The target is a ChrR-like cupin domain-containing protein from Arcobacteraceae, possibly a single domain of it.

Target sequence: MQLANFNGIVSNLLDNITPVEITKGVSQYILWKNNDGKLTAIYKFEKNSKLPFLDEHNLFDEHIFVISGVFNDGNKKYKEGSFIINPKGTSHIPQSEEGCTILVTNE

Starting nanobody, numbered sequentially rather than by an antibody scheme: EVQLVESGGGLVQAGGSLRLFCAASGFTVSDYPISWLRQAPGKRREWVALIRSSGSTLYADSVKDRFTISRDNAKNTVSLQMNSLKPEDTAIYFCARQNYDDGSLLLLSYDYWGQGTQVTVSS

Predicted structure:
């Protein structure tokens, strides 16, 4: 029976991360990043929060999973459990009337 | 070695002005987006202003029309002119380099930070 290999595993706990408020009511918790522009982060949107300008995807595809609440991209509302791919060349206006928590990665 | 060093903080009365400076070394300041952020006691660090490599600028709503971010390529510095200061502007101010200019605020990450400079606005 082959033994499990745990070498190189990286973990993080959200409670240990000091967030940055990237705009009023939106907090970024970086779980992981590298030197090539890749990012895994949690975003907490307070009630009635909204990015103040167009959020563009010029270099990377963006993947979003809605952990809780309702994420509104300015066109469509996505409830808890939704998975969204925003390909390069797309743009949106992330916001949330009720508040939400989302996981974001990029490719 | 990449470094960012803030200066220009101090004590000022409400309604007054201050100019902060961010001196960059180890990279060309015009090649990267540079942000100012601030952290008040007991609060989360919040974004204040951004100058993109293109020279375009963005501001948080709380400082719009009062603060101006600018870049001096000859001195390799970014500055923040802060006018009409309010007690709620009291914070440690940091400059930070962003790693990519994807145009995405959600994908934003800061790879280098300065040590911060204290701004205190008395009522």
């Amino acid at each position: 029976m082959q033994l499990a290999n745990f070498n190189g595993i990286v973990s993080n706990l959200l409670d240990n991360i000091t967030p940055v408020e990237i705009t009023k009511g939106v907090s970024q918790y970086i779980l992981w990043k590298n030197n090539d522009g890749k990012l895994t982060a949690i975003y907490k949107f307070e009630k009635n929060s909204k990015l103040p300008f167009l959020d563009e995807h010029n270099l990377f595809d963006e993947h979003i999973f809605v952990i809780s609440g309702v994420f509104n991209d300015g066109n469509k509302k996505y409830k808890e459990g939704s998975f969204i791919i925003n390909p390069k060349g797309t743009s949106h206006i992330p916001q949330s009337e009720e508040g939400c928590t989302i996981l974001v990665t990029n490719e | 070695e990449v470094q960012l060093v803030e200066s220009g903080g101090g004590l000022v009365q409400a309604g007054g002005s201050l100019r902060l400076f961010c001196a960059a070394s180890g990279f060309t300041v015009s090649d990267y987006p540079i942000s100012w952020l601030r952290q008040a006691p007991g609060k989360r660090r919040e974004w204040v202003a951004l100058i993109r490599s293109s020279g375009s600028t963005l501001y948080a709503d709380s400082v719009k029309d009062r603060f101006t971010i600018s870049r001096d390529n000859a001195k390799n510095t970014v500055s923040l002119q802060m006018n009409s200061l309010k007690p709620e502007d009291t914070a440690i101010y940091f400059c930070a380099r962003q790693n990519y200019d994807d145009g995405s605020l959600l994908l934003l990450s800061y790879d280098y930070w300065g040590q911060g400079t204290q701004v205190t606005v008395s009522s």

All structures and outcomes here are computed rather than measured, and real binding may differ.

The first variant, L107Q in the binder's CDR3, leaves predicted binding about the same. It trades a hydrophobic side chain for a polar amide, but neither it nor the starting design can be placed reliably on the target, so there are no contacts to compare. The starting design remains the running best.

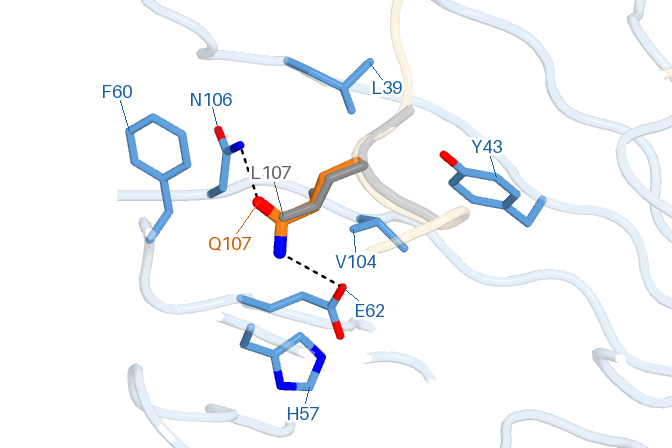
L107Q with target L39, E62 and N106, showing the old side chain in gray, the new one in orange and target residues in blue. Here and below, any dashes link polar atoms that lie close in one sampled model; the text counts only contacts that most of the models share.

L105H, also in CDR3, is predicted to strengthen binding and becomes the running best. The nanobody now takes a defined position, with H105 lying against target I22 and F53. Its side chain hydrogen-bonds to the I22 backbone, and its own backbone to target D55. An imidazole ring can both pack and hydrogen-bond, which may suit this hydrophobic patch edged by exposed backbone.

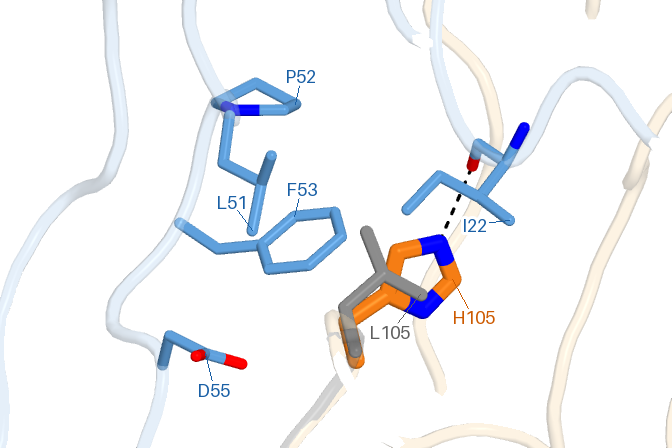
L105H with target I22, F53 and D55.

D102I in CDR3 brings a large predicted loss and is dropped. The aspartate nestles against target H57 through F60 and hydrogen-bonds to the backbone of N58, L59 and F60. With isoleucine, the binding mode becomes uncertain, probably because a hydrocarbon cannot replace a carboxylate as a partner for backbone amides.

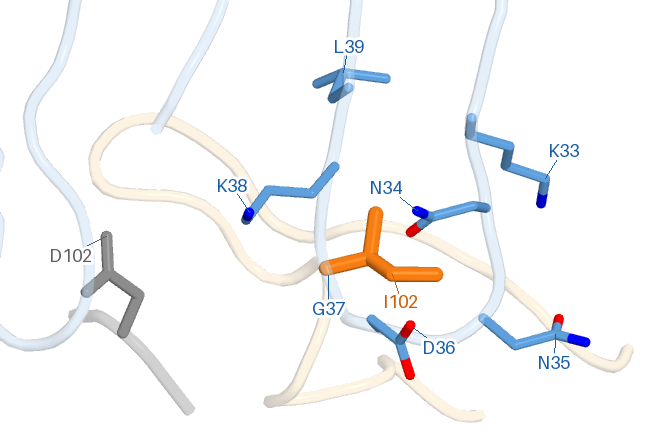
D102I overlaid on the earlier design's pose, with target K33 through L39.

The CDR3 pair L107I/L108V gives a much poorer predicted binder and is set aside. In the running best, L107 rests on target L39 and N106, while the L108 backbone bonds to target Q28. The variant has no dependable placement. Both new side chains branch close to the backbone and may distort the loop, though their effects cannot be separated.

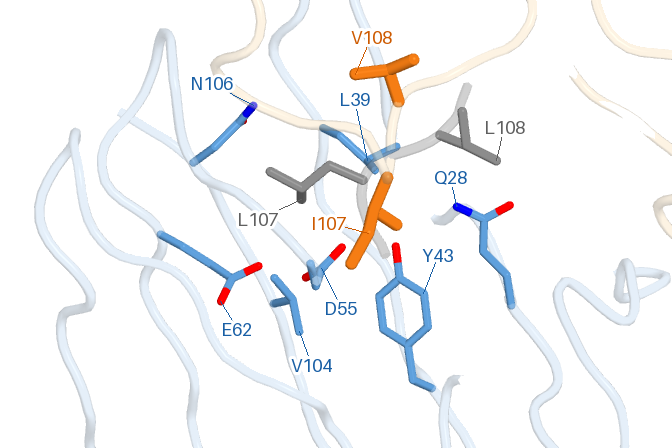
L107I/L108V overlaid on the earlier design's pose, with target Q28, L39 and N106.

H105Y/L106M is predicted to weaken binding and is not kept. It replaces both the histidine beside target I22 and F53 and a leucine that touches target Y43, D55 and P94, and the complex becomes poorly defined. The larger ring or the longer, more flexible methionine could be responsible.

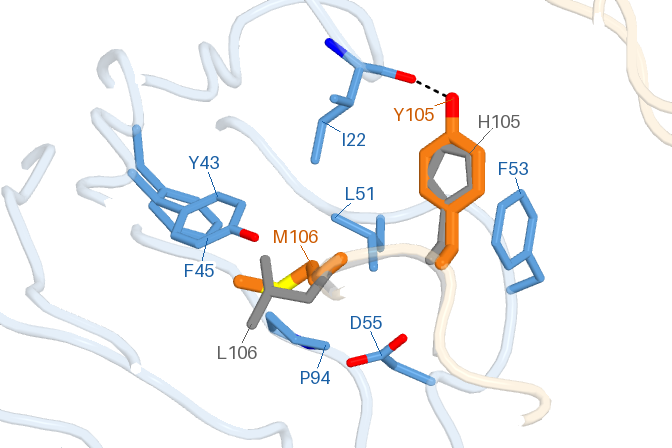
H105Y/L106M with target I22, Y43, F53 and P94.

L108M alone yields a predicted gain and joins L105H in the running best. The backbone hydrogen bond to target Q28 persists, and methionine adds packing against target I22. Its unbranched chain seems to reach a hydrophobic surface that leucine does not.

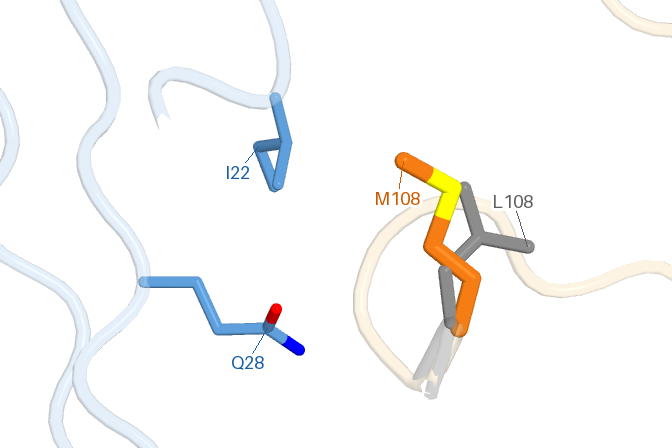
L108M with target I22 and Q28.

D101E/L106F, both in CDR3, is predicted to impair binding severely and is discarded. D101 only grazes target L59, whereas L106 sits against target Y43 and bonds through its backbone to Y43 and D55. No reliable arrangement emerges for the variant. Phenylalanine may crowd those bonds, but the longer acid at 101 could also contribute.

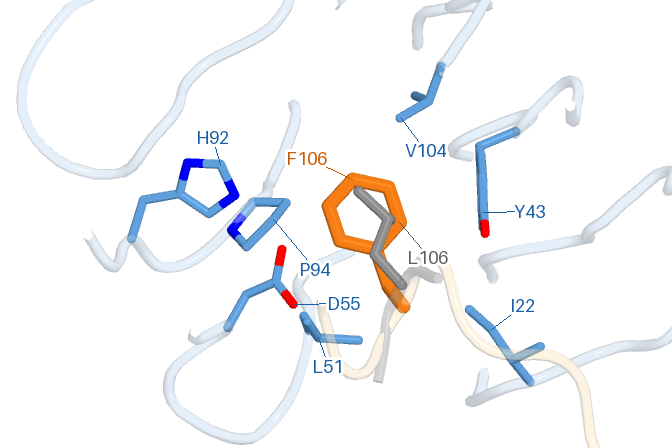
L106F with target Y43, L51, D55 and P94.

With H105N, the predicted loss is large, and histidine stays. Asparagine can still form hydrogen bonds, yet the nanobody no longer settles in a clear position. The small amide probably offers too little surface to target I22 and F53.

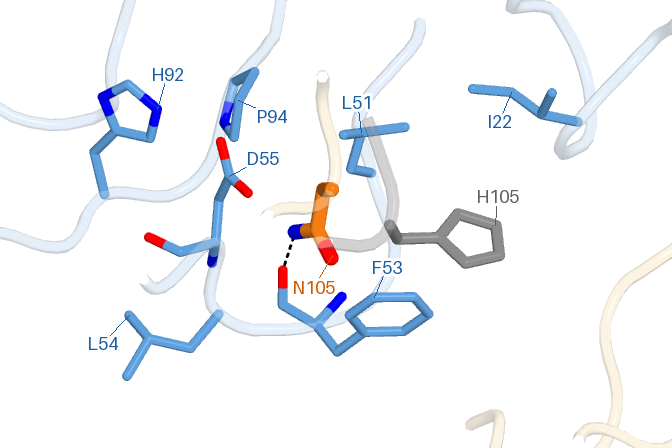
H105N with target I22, F53 and D55.

S104R, the neighboring CDR3 mutation, is also predicted to weaken binding sharply and is rejected. Serine hydrogen-bonds to target D55 while its backbone pairs with that of target E56. Although arginine might seem to complement these acids, the variant's placement is uncertain, suggesting that such a close approach needs a small side chain.

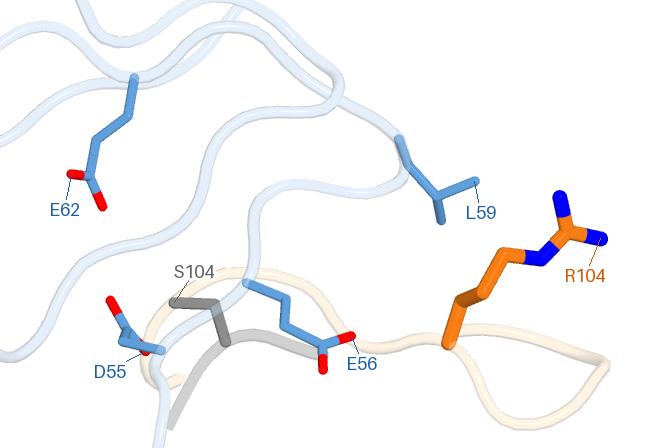
S104R overlaid on the earlier design's pose, with target D55, E56 and E62.

D101R makes a far poorer predicted binder, so aspartate is retained. Its glancing contact with target L59 does not explain why the charge reversal leaves no well-defined complex. An effect on the shape of CDR3 is one possibility.

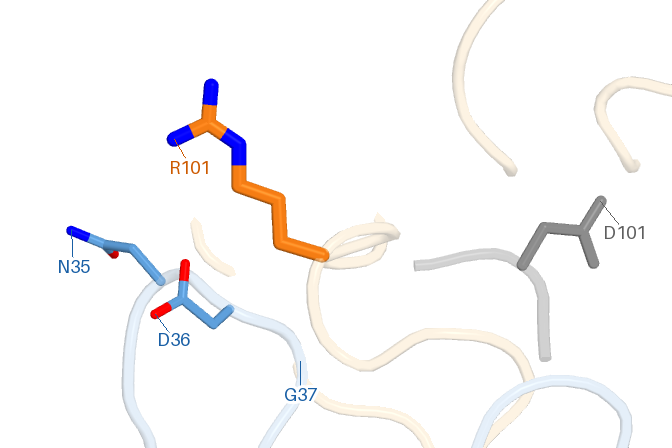
D101R overlaid on the earlier design's pose, with target N35, D36 and G37.

A large predicted loss follows L106W, which is not carried forward. Leucine fits against target Y43, with its backbone bonded to Y43 and D55, while the tryptophan variant cannot be positioned with confidence. The bulky indole probably does not fit, in keeping with the earlier variant containing L106F.

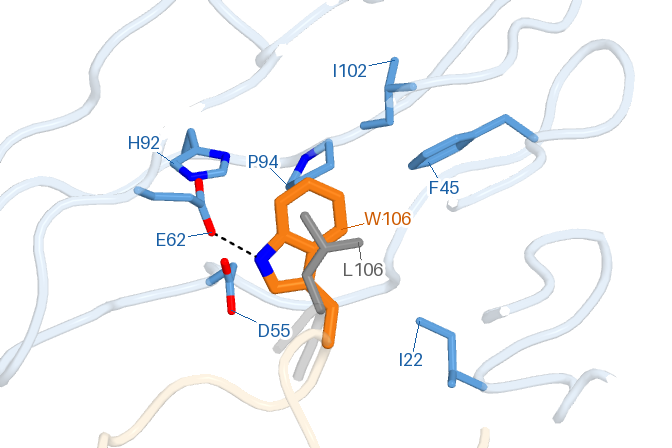
L106W with target F45, D55, H92 and P94.

D102V is predicted to impair binding greatly, leaving the running best unchanged. Valine is near aspartate in size, but its side chain cannot hydrogen-bond to the backbone of target N58 and L59. As with isoleucine, the defined binding mode disappears, which again points to a need for the polar group.

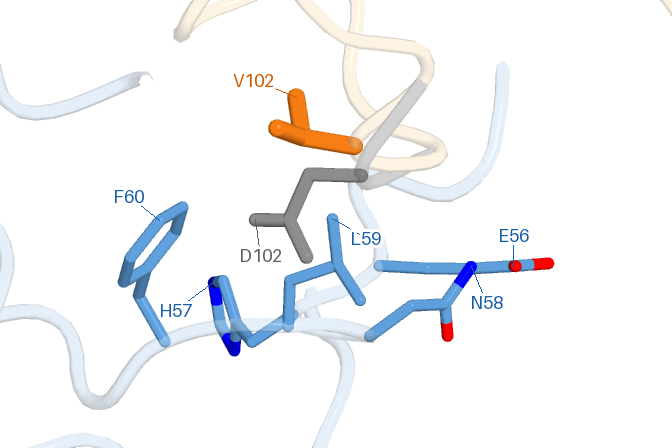
D102V with target H57, N58, L59 and F60.

Y100H/H105L in CDR3 makes little difference to predicted binding and is not adopted. Y100 bonds to the target N35 backbone and touches D36 and G37, whereas H100 lies against target L59 and F60. L105 gives up the histidine's contacts with target I22 but packs against L51 and F53 and keeps the backbone bond to D55. Elsewhere, binder W47, L50 and Y110 gain contacts with target P52, F53 and V20, respectively, while binder L106 loses its bond to D55 and L107 leaves target L39. These shifts may offset one another, and histidine at 105 is evidently dispensable in this setting.

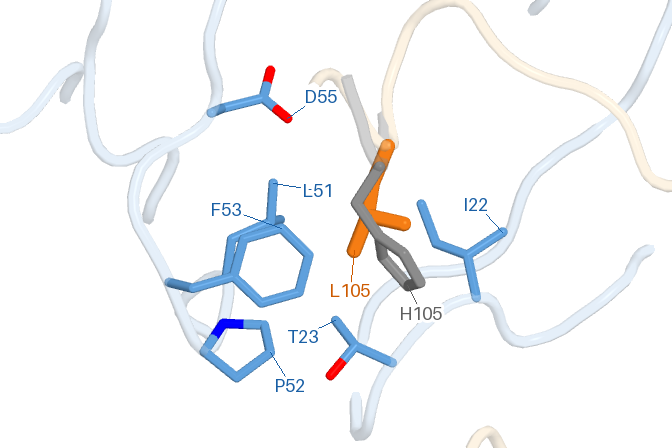
H105L with target I22, L51, F53 and D55.

Y110F, late in CDR3, produces a large predicted gain and enters the running best. Both residues make the same backbone hydrogen bond to target K33, so the contacts do not explain why removing the hydroxyl helps so much.

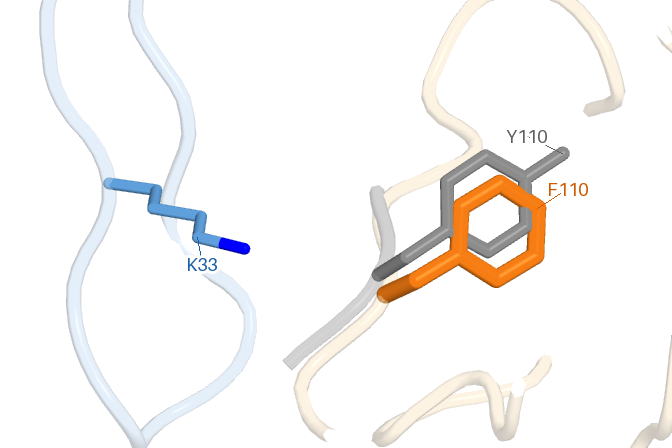
Y110F with target K33.

The same substitution earlier in the loop, Y100F, is predicted to be about neutral, and tyrosine stays. In the running best, Y100 now touches target D36, G37 and L59, while phenylalanine touches N35, D36 and G37. Binder D102 also loses packing against target N58 and F60. The hydroxyl at 100 appears to matter little overall.

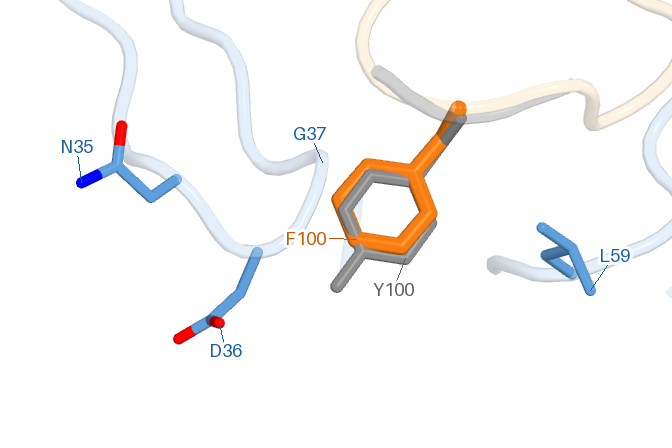
Y100F with target N35, D36, G37 and L59.

L58R/L107Q, spanning CDR2 and CDR3, is a better predicted binder, and both mutations pass into the running best. R58 preserves the leucine's packing against target F53 and adds a hydrogen bond to the target L54 backbone. Q107 still lies against target L39 and N106, and exchanges packing with target E62 and V104 for hydrogen bonds to E62 and N106. Binder H105 also gains contact with target L51. Both new side chains combine a nonpolar stem with a polar tip, which plausibly suits these mixed surfaces. Neither can take sole credit, since L58R is not tested alone and L107Q is neutral in the poorly placed starting design.

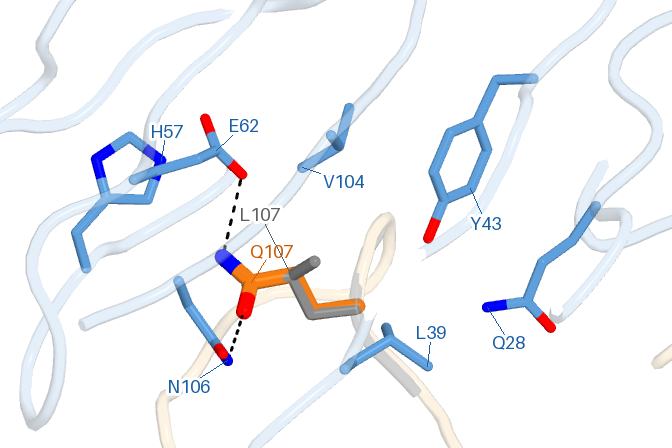
L107Q with target L39, E62, V104 and N106.

D101Y is predicted to weaken binding greatly and is dropped. Aspartate again only brushes target L59, yet the tyrosine variant has no clear placement. Every variant that replaces D101 fares badly, hinting at a structural role that its target contacts do not reveal.

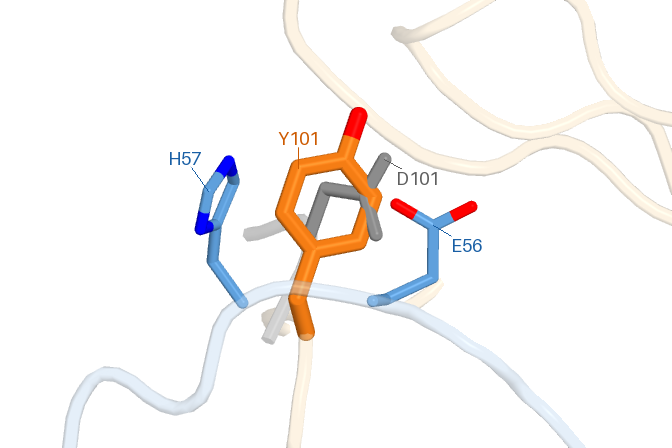
D101Y with target E56 and H57.

S109Y in CDR3 results in a predicted loss, and serine is kept. Serine makes only faint contact with target I30, K33 and L39. Tyrosine packs against target K33, G37 and L39 and hydrogen-bonds to the backbone of N34 and G37. These added contacts do not account for the loss, although accommodating the ring may strain the loop.

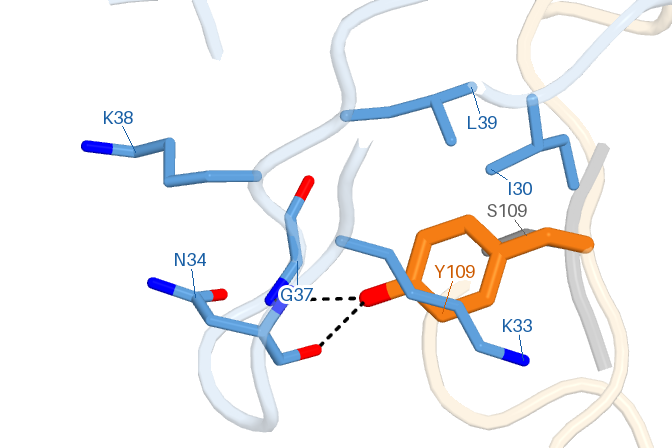
S109Y with target K33, N34, G37 and L39.

The best design overall carries L58R/L105H/L107Q/L108M/Y110F. It is a far better predicted binder than the starting nanobody, and its interface is modelled with confidence.

Final sequence: EVQLVESGGGLVQAGGSLRLFCAASGFTVSDYPISWLRQAPGKRREWVALIRSSGSTRYADSVKDRFTISRDNAKNTVSLQMNSLKPEDTAIYFCARQNYDDGSHLQMSFDYWGQGTQVTVSS

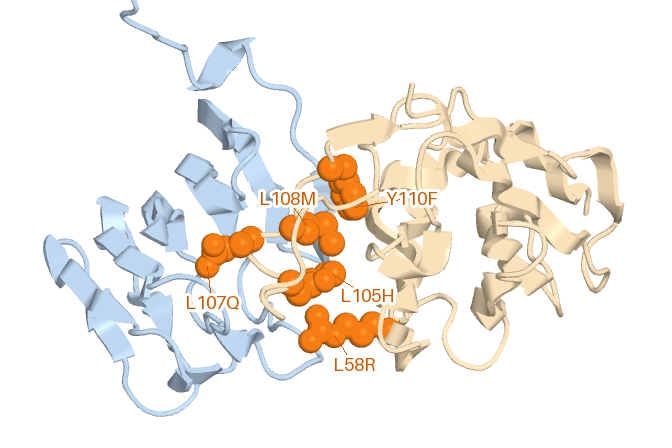
The whole final complex, with the target in pale blue, the binder in pale orange and side chains that differ from the start as orange spheres.

For this target, the predictions favor an interface carried by CDR3 residues 102 to 110, whose backbone hydrogen-bonds to target Q28, K33, Y43, D55, E56 and N58. The framework, which no variant alters, adds support: binder R45 and W47 pair with the backbone of target E21, and binder R44 bonds to target S27 and Y29.

The preferred binder side chains are aspartate at 102 for the backbone of the target's N58 to F60 loop, a small hydrogen-bonding residue at 104 for target D55, and a leucine-sized group at 106 against target Y43. Position 105 appears to need enough surface to cover target F53, which histidine supplies, as does leucine when paired with H100. Methionine at 108 reaches target I22, and phenylalanine is strongly favored over tyrosine at 110 for reasons that remain unclear. Arginine at 58 and glutamine at 107 are favored together, adding hydrogen bonds while retaining much of the packing. Position 100 tolerates either tyrosine or phenylalanine.

The predictions argue against hydrophobic residues at 102, asparagine at 105, bulky residues at 104, 106 or 109, and the β-branched pair at 107 and 108. They also favor leaving D101 in place, even though it hardly meets the target.